# Fitting a minibinder to EspG1

How can a small protein cover greasy side chains without stranding the charged groups beside them? That was the problem on the actinomycete ESX-1 secretion-associated protein EspG1, where strands, loops and helices mixed hydrophobic and polar residues in one site.

Target sequence: MTIIDRPLRMPRSVFLALWHGADLGKAPVVVEDTPMYLTEEGAAERAKRTRELLNELGEAADALRGTLKLLATARHEVYGWTDFGTHQEDNGAILVAATKPDAVRLITDAEFVQLDPVSPDELAACLVMAMPECPPAAVRVMRINREYYDNGGADPLAEEGGEADELRYLMRVPRDAVHQLHAAVRDGRGERRYSSPLSVIDLSGRGRVLSFQRTNGGEAQISVCPGNRASLIDAVNRALASLR

Starting binder, 68 residues: MLSIKEIYQILLSFVLFLPDNPDEWLKFRLKINKLMAEYKNADDKERKKIAKKMTKEIKKFYKKYVKK

Predicted starting complex, target first:
Amino acid sequence: MTIIDRPLRMPRSVFLALWHGADLGKAPVVVEDTPMYLTEEGAAERAKRTRELLNELGEAADALRGTLKLLATARHEVYGWTDFGTHQEDNGAILVAATKPDAVRLITDAEFVQLDPVSPDELAACLVMAMPECPPAAVRVMRINREYYDNGGADPLAEEGGEADELRYLMRVPRDAVHQLHAAVRDGRGERRYSSPLSVIDLSGRGRVLSFQRTNGGEAQISVCPGNRASLIDAVNRALASLR
Amino acid sequence: MLSIKEIYQILLSFVLFLPDNPDEWLKFRLKINKLMAEYKNADDKERKKIAKKMTKEIKKFYKKYVKK
């Protein structure tokens, strides 16, 4: 079965109608599937528009159905959301789904879903390159004990001025956007597992920061570094590898 | 009582301490977003009530996932 070989864009409501009409189970995690109460006339009109789209697609409709099946069954996923705060109309999400030899990238917002055929060998890059652009912040690489950060006191292992205080200062800077990134895998029974989140913070006037937590020996540490594309791609690849 | 702008900045600050399970963050965001939509359409009396609900949800999320 083939998937689409060129980008395809449609209203989100049409994507969801196609998804549910194909009986593929739960929609992709990044596509908000808010229940809508439609009259029978409204539901019929949505179904009619969806059938008309499939008819207009012709042979591409079969490839679209294959692409939806890939999205429903993909063995590997990398994905994330972007939140612009008070500019919620600009919020969006990205998911890259792959089962070799095929991969597809889904980009969505409140109105549309776009599907792009992509390389299954570059999942993290496909995700990161579709994110809104933001230069990296000039921050040091920091590893901060979570408890010391939470308590507001000095880190007894840190020098004066400590990394915990620096992170607290950074978190006072307004955010232009925040992003949450994950990796996920499906096993042979279709059960989905996902990585711990990667936090990407676009600081107003300062740039992009990558942050995440890890537990080492029962102690949680907050890692912070500049959020350049190479660092994000590496972090997403590590998140995906952690699930194998 | 927090303004809408302050509520958004607090929500965005939680990105530093996201739960390992993304469903927990999504559930929280959806609940807050619904309350914000109700707040935008409410009169002053209802806005006060909704702001209290949002504050309670924010405190609950903070204690469970941020402070621990």

The binder met the target with two helices and the loop between them, plus its C-terminal end. Each mutant was made from the best design so far, the incumbent, and compared with it. All structures and outcomes here were computed, and none was measured.

## p.Phe17Tyr

The change p.Phe17Tyr was expected to leave affinity intact. In the binder's loop, Phe17 had rested against target Arg146, Tyr149 and Ile222. Tyrosine kept only Arg146 of these but hydrogen-bonded to target Asp150, perhaps an even trade. The starting design remained the incumbent.

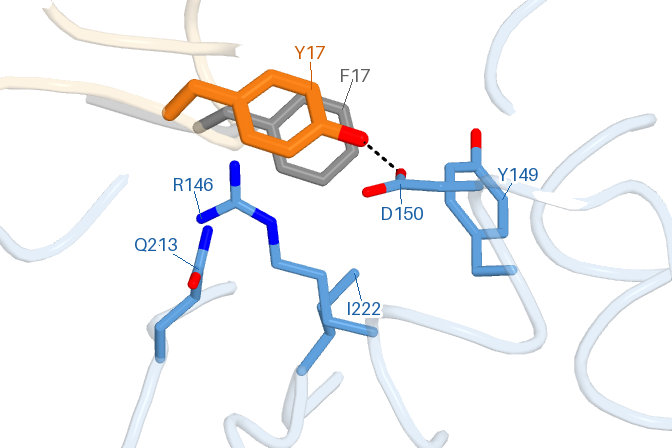
Binder p.Phe17Tyr near target Arg146, Tyr149 and Asp150, with the old side chain gray, the new one orange and target residues blue. Each close-up shows one of several predicted models, with close polar atoms joined by dashes; the text counts only contacts that most of the models share.

## p.Leu12Ala and p.Leu18Lys

The predicted outcome for p.Leu12Ala with p.Leu18Lys was a loss. Leu12, in the first helix, had touched target Asp83 and Val178, while loop residue Leu18 lay on target Gln180 and Pro197. The mutant could not be placed reliably. Shrinking one leucine and charging the other may each have cost hydrophobic contact.

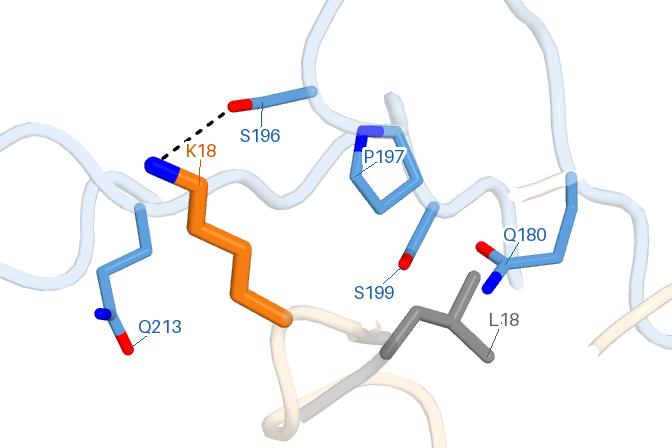
Binder p.Leu18Lys near target Gln180 and Pro197.

## p.Phe17Val and p.Asn21Glu

With p.Phe17Val and p.Asn21Glu, the binder's modelled grip held, and the incumbent stayed. Val17 touched target Arg146, Gln213 and Ile222, while Glu21, also in the loop, preserved the asparagine's hydrogen bond to target Tyr194. An aromatic ring at 17 appeared dispensable.

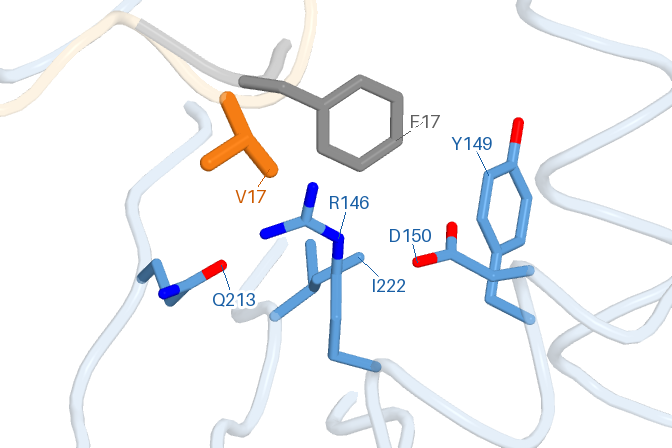
Binder p.Phe17Val near target Arg146, Gln213 and Ile222.

## p.Gln9Arg and p.Leu26Met

After p.Gln9Arg and p.Leu26Met, predicted affinity was about level with the incumbent, which was retained. Position 9, in the first helix, lost its backbone hydrogen bond to target Arg175. In the second helix, methionine lay against target Trp81 as leucine had, suggesting that another flexible hydrophobe could serve.

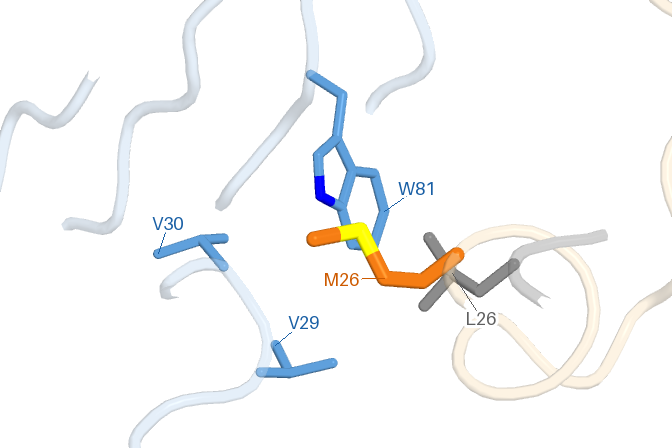
Binder p.Leu26Met beside target Trp81.

## p.Gln9Lys and p.Asn21Asp

Together, p.Gln9Lys and p.Asn21Asp were expected to lower affinity. The original residues had hydrogen-bonded to target Arg175 and Tyr194, respectively. With no trustworthy model of the new complex, neither change could be singled out.

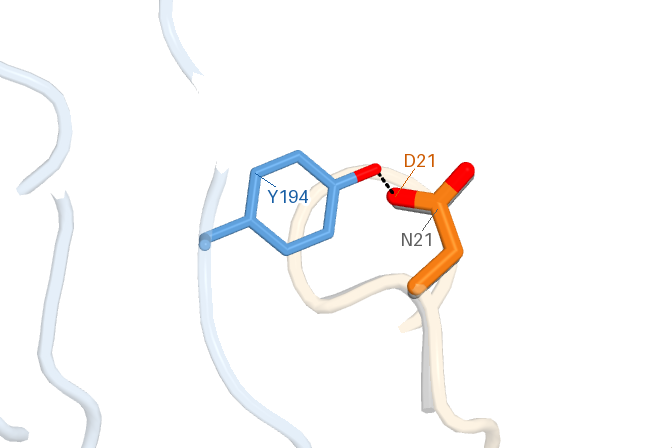
Binder p.Asn21Asp beside target Tyr194.

## p.Leu18Ile

For p.Leu18Ile, the computed result was a loss. Leucine had fitted against target Gln180 and Pro197, but its isomer yielded no dependable binding arrangement. Isoleucine is similarly greasy and branches closer to the backbone, so shape probably mattered.

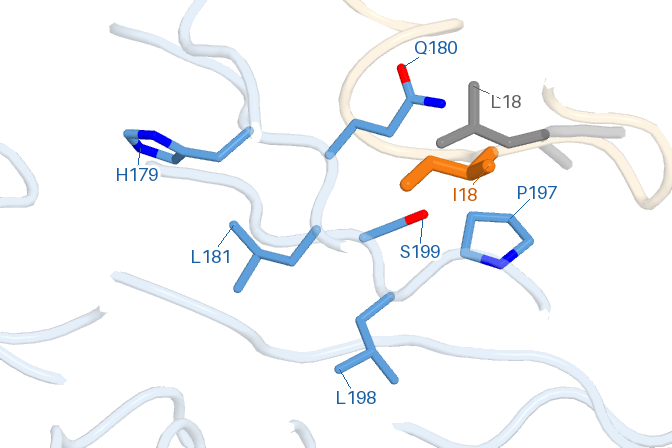
Binder p.Leu18Ile, laid onto the earlier design's pose, near target Gln180 and Pro197.

## p.Asp23Glu

With p.Asp23Glu, the predicted hold tightened greatly. Near the start of the second helix, Asp23 had only grazed target Tyr194. Glutamate hydrogen-bonded to that tyrosine, leaned on it and on target Val29, and formed a salt bridge with target Arg192. One extra methylene apparently brought the same charge within reach of partners. This mutant became the incumbent.

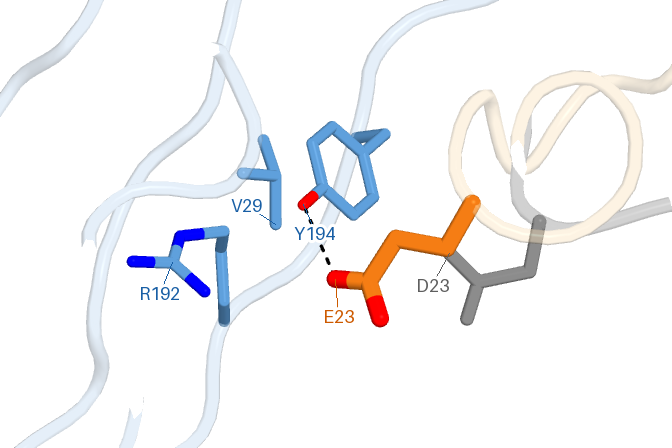
Binder p.Asp23Glu among target Val29, Arg192 and Tyr194.

## p.Leu26Gln

After p.Leu26Gln, the binder showed lower computed affinity than the incumbent. Glutamine still touched target Trp81 and added hydrogen bonds to it and target Gln180, but binder Glu23 lost contact with target Tyr194. New hydrogen bonds need not pay: an amide must shed water to make them, and this spot seemed to prefer a hydrophobe.

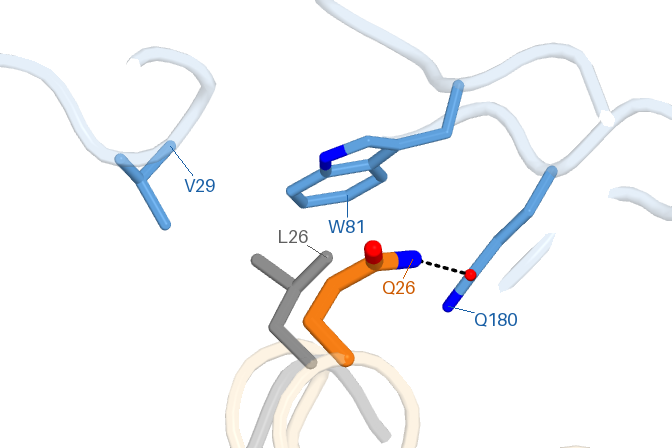
Binder p.Leu26Gln near target Trp81 and Gln180.

## p.Asn21Asp

On its own, p.Asn21Asp was expected to weaken binding. Asn21 had rested against target Tyr194. Aspartate hydrogen-bonded to it instead, while binder Glu23 lost its own bond there, so the acids may have competed. Charge alone seemed an incomplete explanation, since Glu21 had been tolerated in an earlier pair.

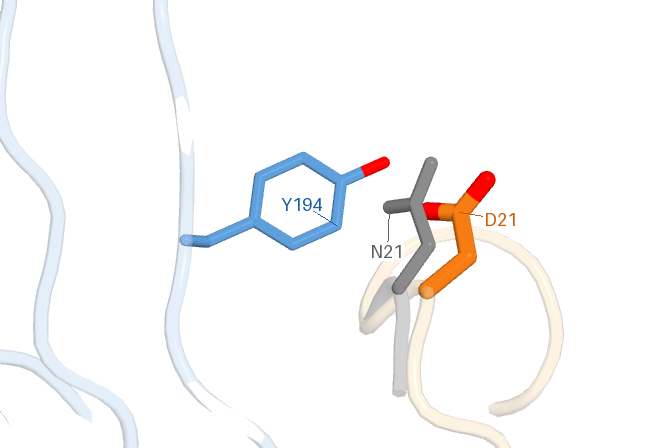
Binder p.Asn21Asp next to target Tyr194.

## p.Leu16Gln and p.Asn33Tyr

The predicted outcome for p.Leu16Gln with p.Asn33Tyr was a loss. Loop residue Leu16 had touched target Tyr149 and Met171, and glutamine kept only the methionine. In the second helix, Tyr33 replaced a hydrogen bond to target Gln88 with one to target Asp83, lying against both. Binder Glu23 again left target Tyr194. Reduced hydrophobic cover at 16 was a plausible cause, though not isolated.

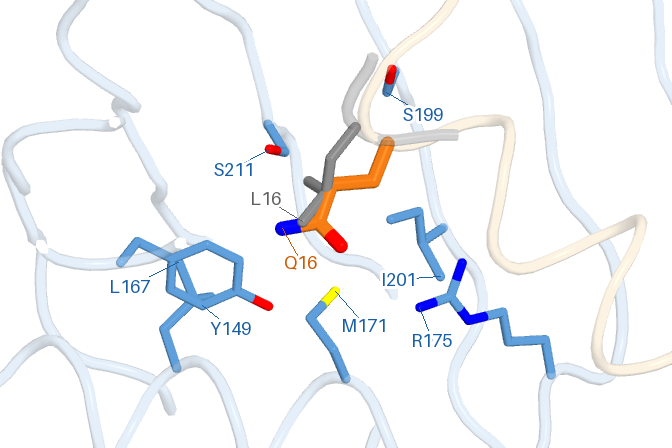
Binder p.Leu16Gln near target Tyr149 and Met171.

## p.Leu12Val

With p.Leu12Val, the modelled grip held. Leucine had contacted target Gly85 and Val178. Valine instead settled against target Arg175 and made a backbone hydrogen bond to it, which may have compensated. The incumbent kept Leu12.

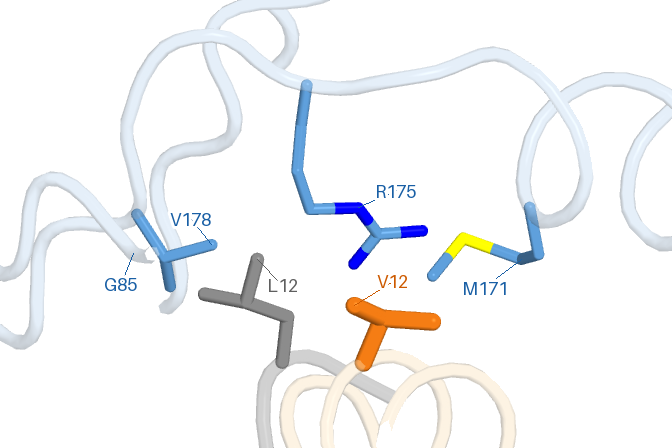
Binder p.Leu12Val near target Gly85, Arg175 and Val178.

## p.Phe17Asp and p.Asp20Glu

After p.Phe17Asp and p.Asp20Glu, the binder gained predicted affinity over the incumbent. Asp17 exchanged the ring's contacts with target Arg146 and Tyr149 for a salt bridge to that arginine. Further along the loop, Glu20 kept the hydrogen bond to target Ser196 and also nestled against it. Charge pairing or longer reach could have helped, and both changes were carried forward.

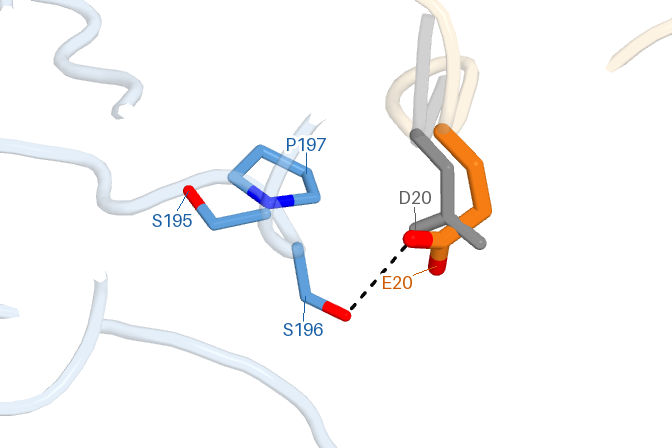
Binder p.Asp20Glu beside target Ser196.

## p.Pro22Ala and p.Arg29Gln

The pair p.Pro22Ala and p.Arg29Gln was expected to lower affinity sharply. Pro22 had opened the second helix against target Trp81, His182 and Tyr194. Binder Arg29 had made a salt bridge with target Asp83 and a hydrogen bond to target Gln88. No convincing complex emerged. Losing the rigid ring, the charge or both could have been responsible.

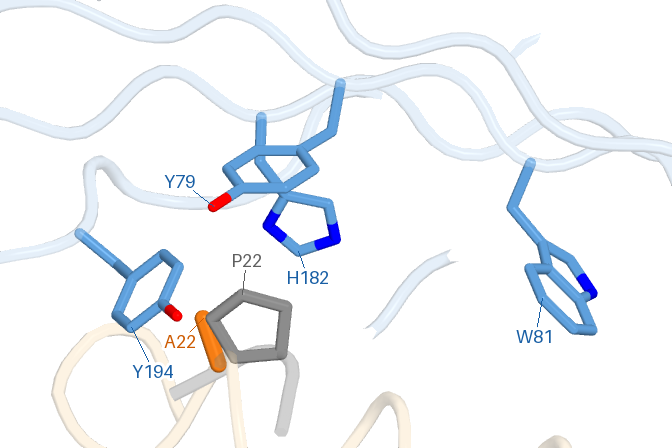
Binder p.Pro22Ala among target Trp81, His182 and Tyr194.

## p.Leu18Pro

For p.Leu18Pro, the computed outcome was a loss. Proline still touched target Gln180 and Pro197, but binder Tyr8 came away from target Gly85, Thr86 and Gln88. Constraining the loop's backbone may have shifted the first helix.

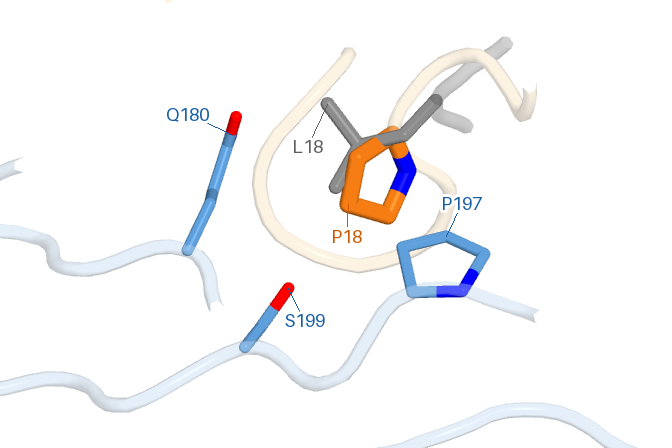
Binder p.Leu18Pro near target Gln180 and Pro197.

## p.Gln9Lys

With p.Gln9Lys alone, the predicted hold tightened, making this the incumbent. Neither glutamine nor lysine touched the target consistently, and binder Phe14 lost a backbone hydrogen bond to target Gln180, so contacts did not explain the gain. In hindsight, Asp21 was the likelier liability when the two were paired.

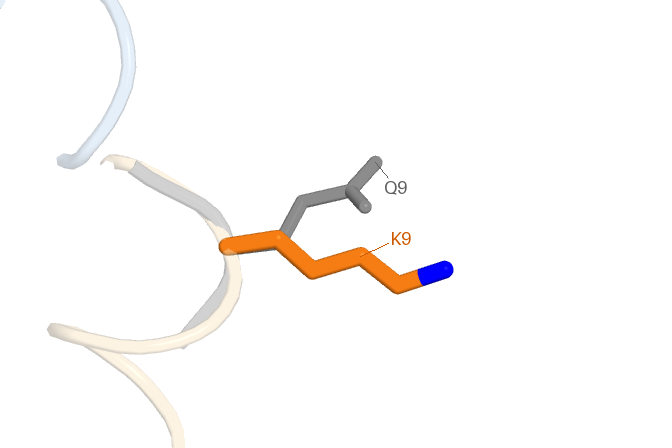
Binder p.Gln9Lys, with no target residue close enough to draw.

## p.Leu30Ser and p.Ala37Arg

After p.Leu30Ser and p.Ala37Arg, computed affinity rose above the incumbent's. Along the second helix, Leu30 had pressed against target Glu32, which serine only brushed. Arg37 formed a salt bridge with that glutamate, where alanine had made no lasting contact. The acid plausibly preferred a cation to a greasy neighbor. Both changes were kept, their separate contributions unknown.

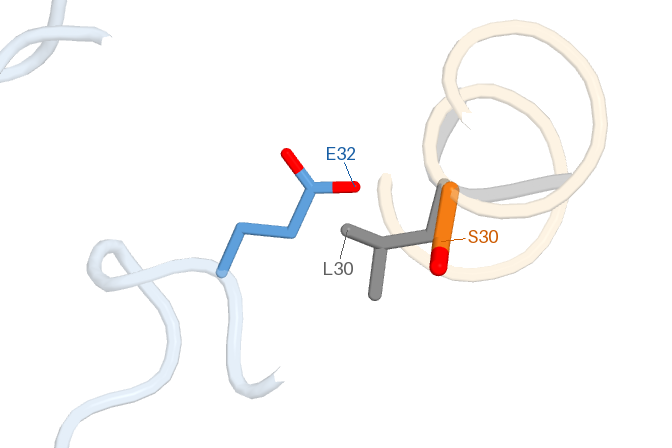
Binder p.Leu30Ser near target Glu32.

## p.Leu18Val

The change p.Leu18Val was expected to lower affinity. Valine still met target Gln180 and Pro197, but binder Trp25 lost Gln180, binder Asn21 lost target Tyr194, and binder Lys27 approached the like-charged target Lys26. As with isoleucine and proline, a different hydrophobic shape seemed a poor substitute for leucine.

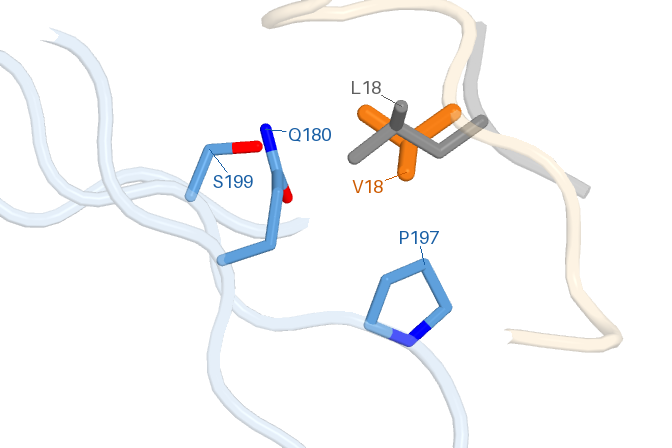
Binder p.Leu18Val near target Gln180 and Pro197.

## What EspG1 wanted from a binder

The best design, predicted to bind far better than the start, carried p.Gln9Lys, p.Phe17Asp, p.Asp20Glu, p.Asp23Glu, p.Leu30Ser and p.Ala37Arg.

Final sequence: MLSIKEIYKILLSFVLDLPENPEEWLKFRSKINKLMREYKNADDKERKKIAKKMTKEIKKFYKKYVKK

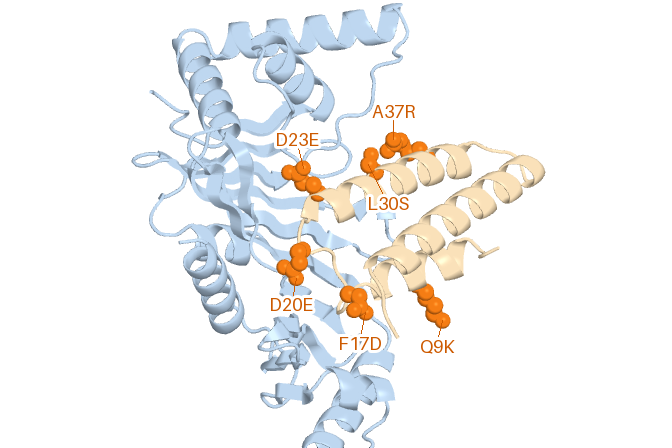
The final complex, with the target pale blue, the binder pale orange and side chains that differ from the start as orange spheres.

The predictions favored a hydrophobic center. Binder Leu12, Val15 and Leu16 covered the patch around target Met171 and Val178, with Tyr8 alongside at target Gln88. Binder Leu18 sat on target Gln180 and Pro197, and Pro22 and Leu26 met target Trp81. Valine was tolerated at 12, as was methionine at 26 in a paired change, but nothing tried matched leucine at 18.

Around that center, they favored polar side chains that reached a partner. Glu23 at target Tyr194 had the clearest support, although its salt bridge to target Arg192 was absent from the final model. Asp17 at target Arg146, Glu20 at target Ser196, Arg29 at target Asp83 and Arg37 at target Glu32 were supported only through paired changes. Lys9 helped for reasons unknown.

The predictions argued against replacing Leu18, putting aspartate at 21 or glutamine at 26, combining Gln16 with Tyr33, and above all giving up Pro22 and Arg29 together.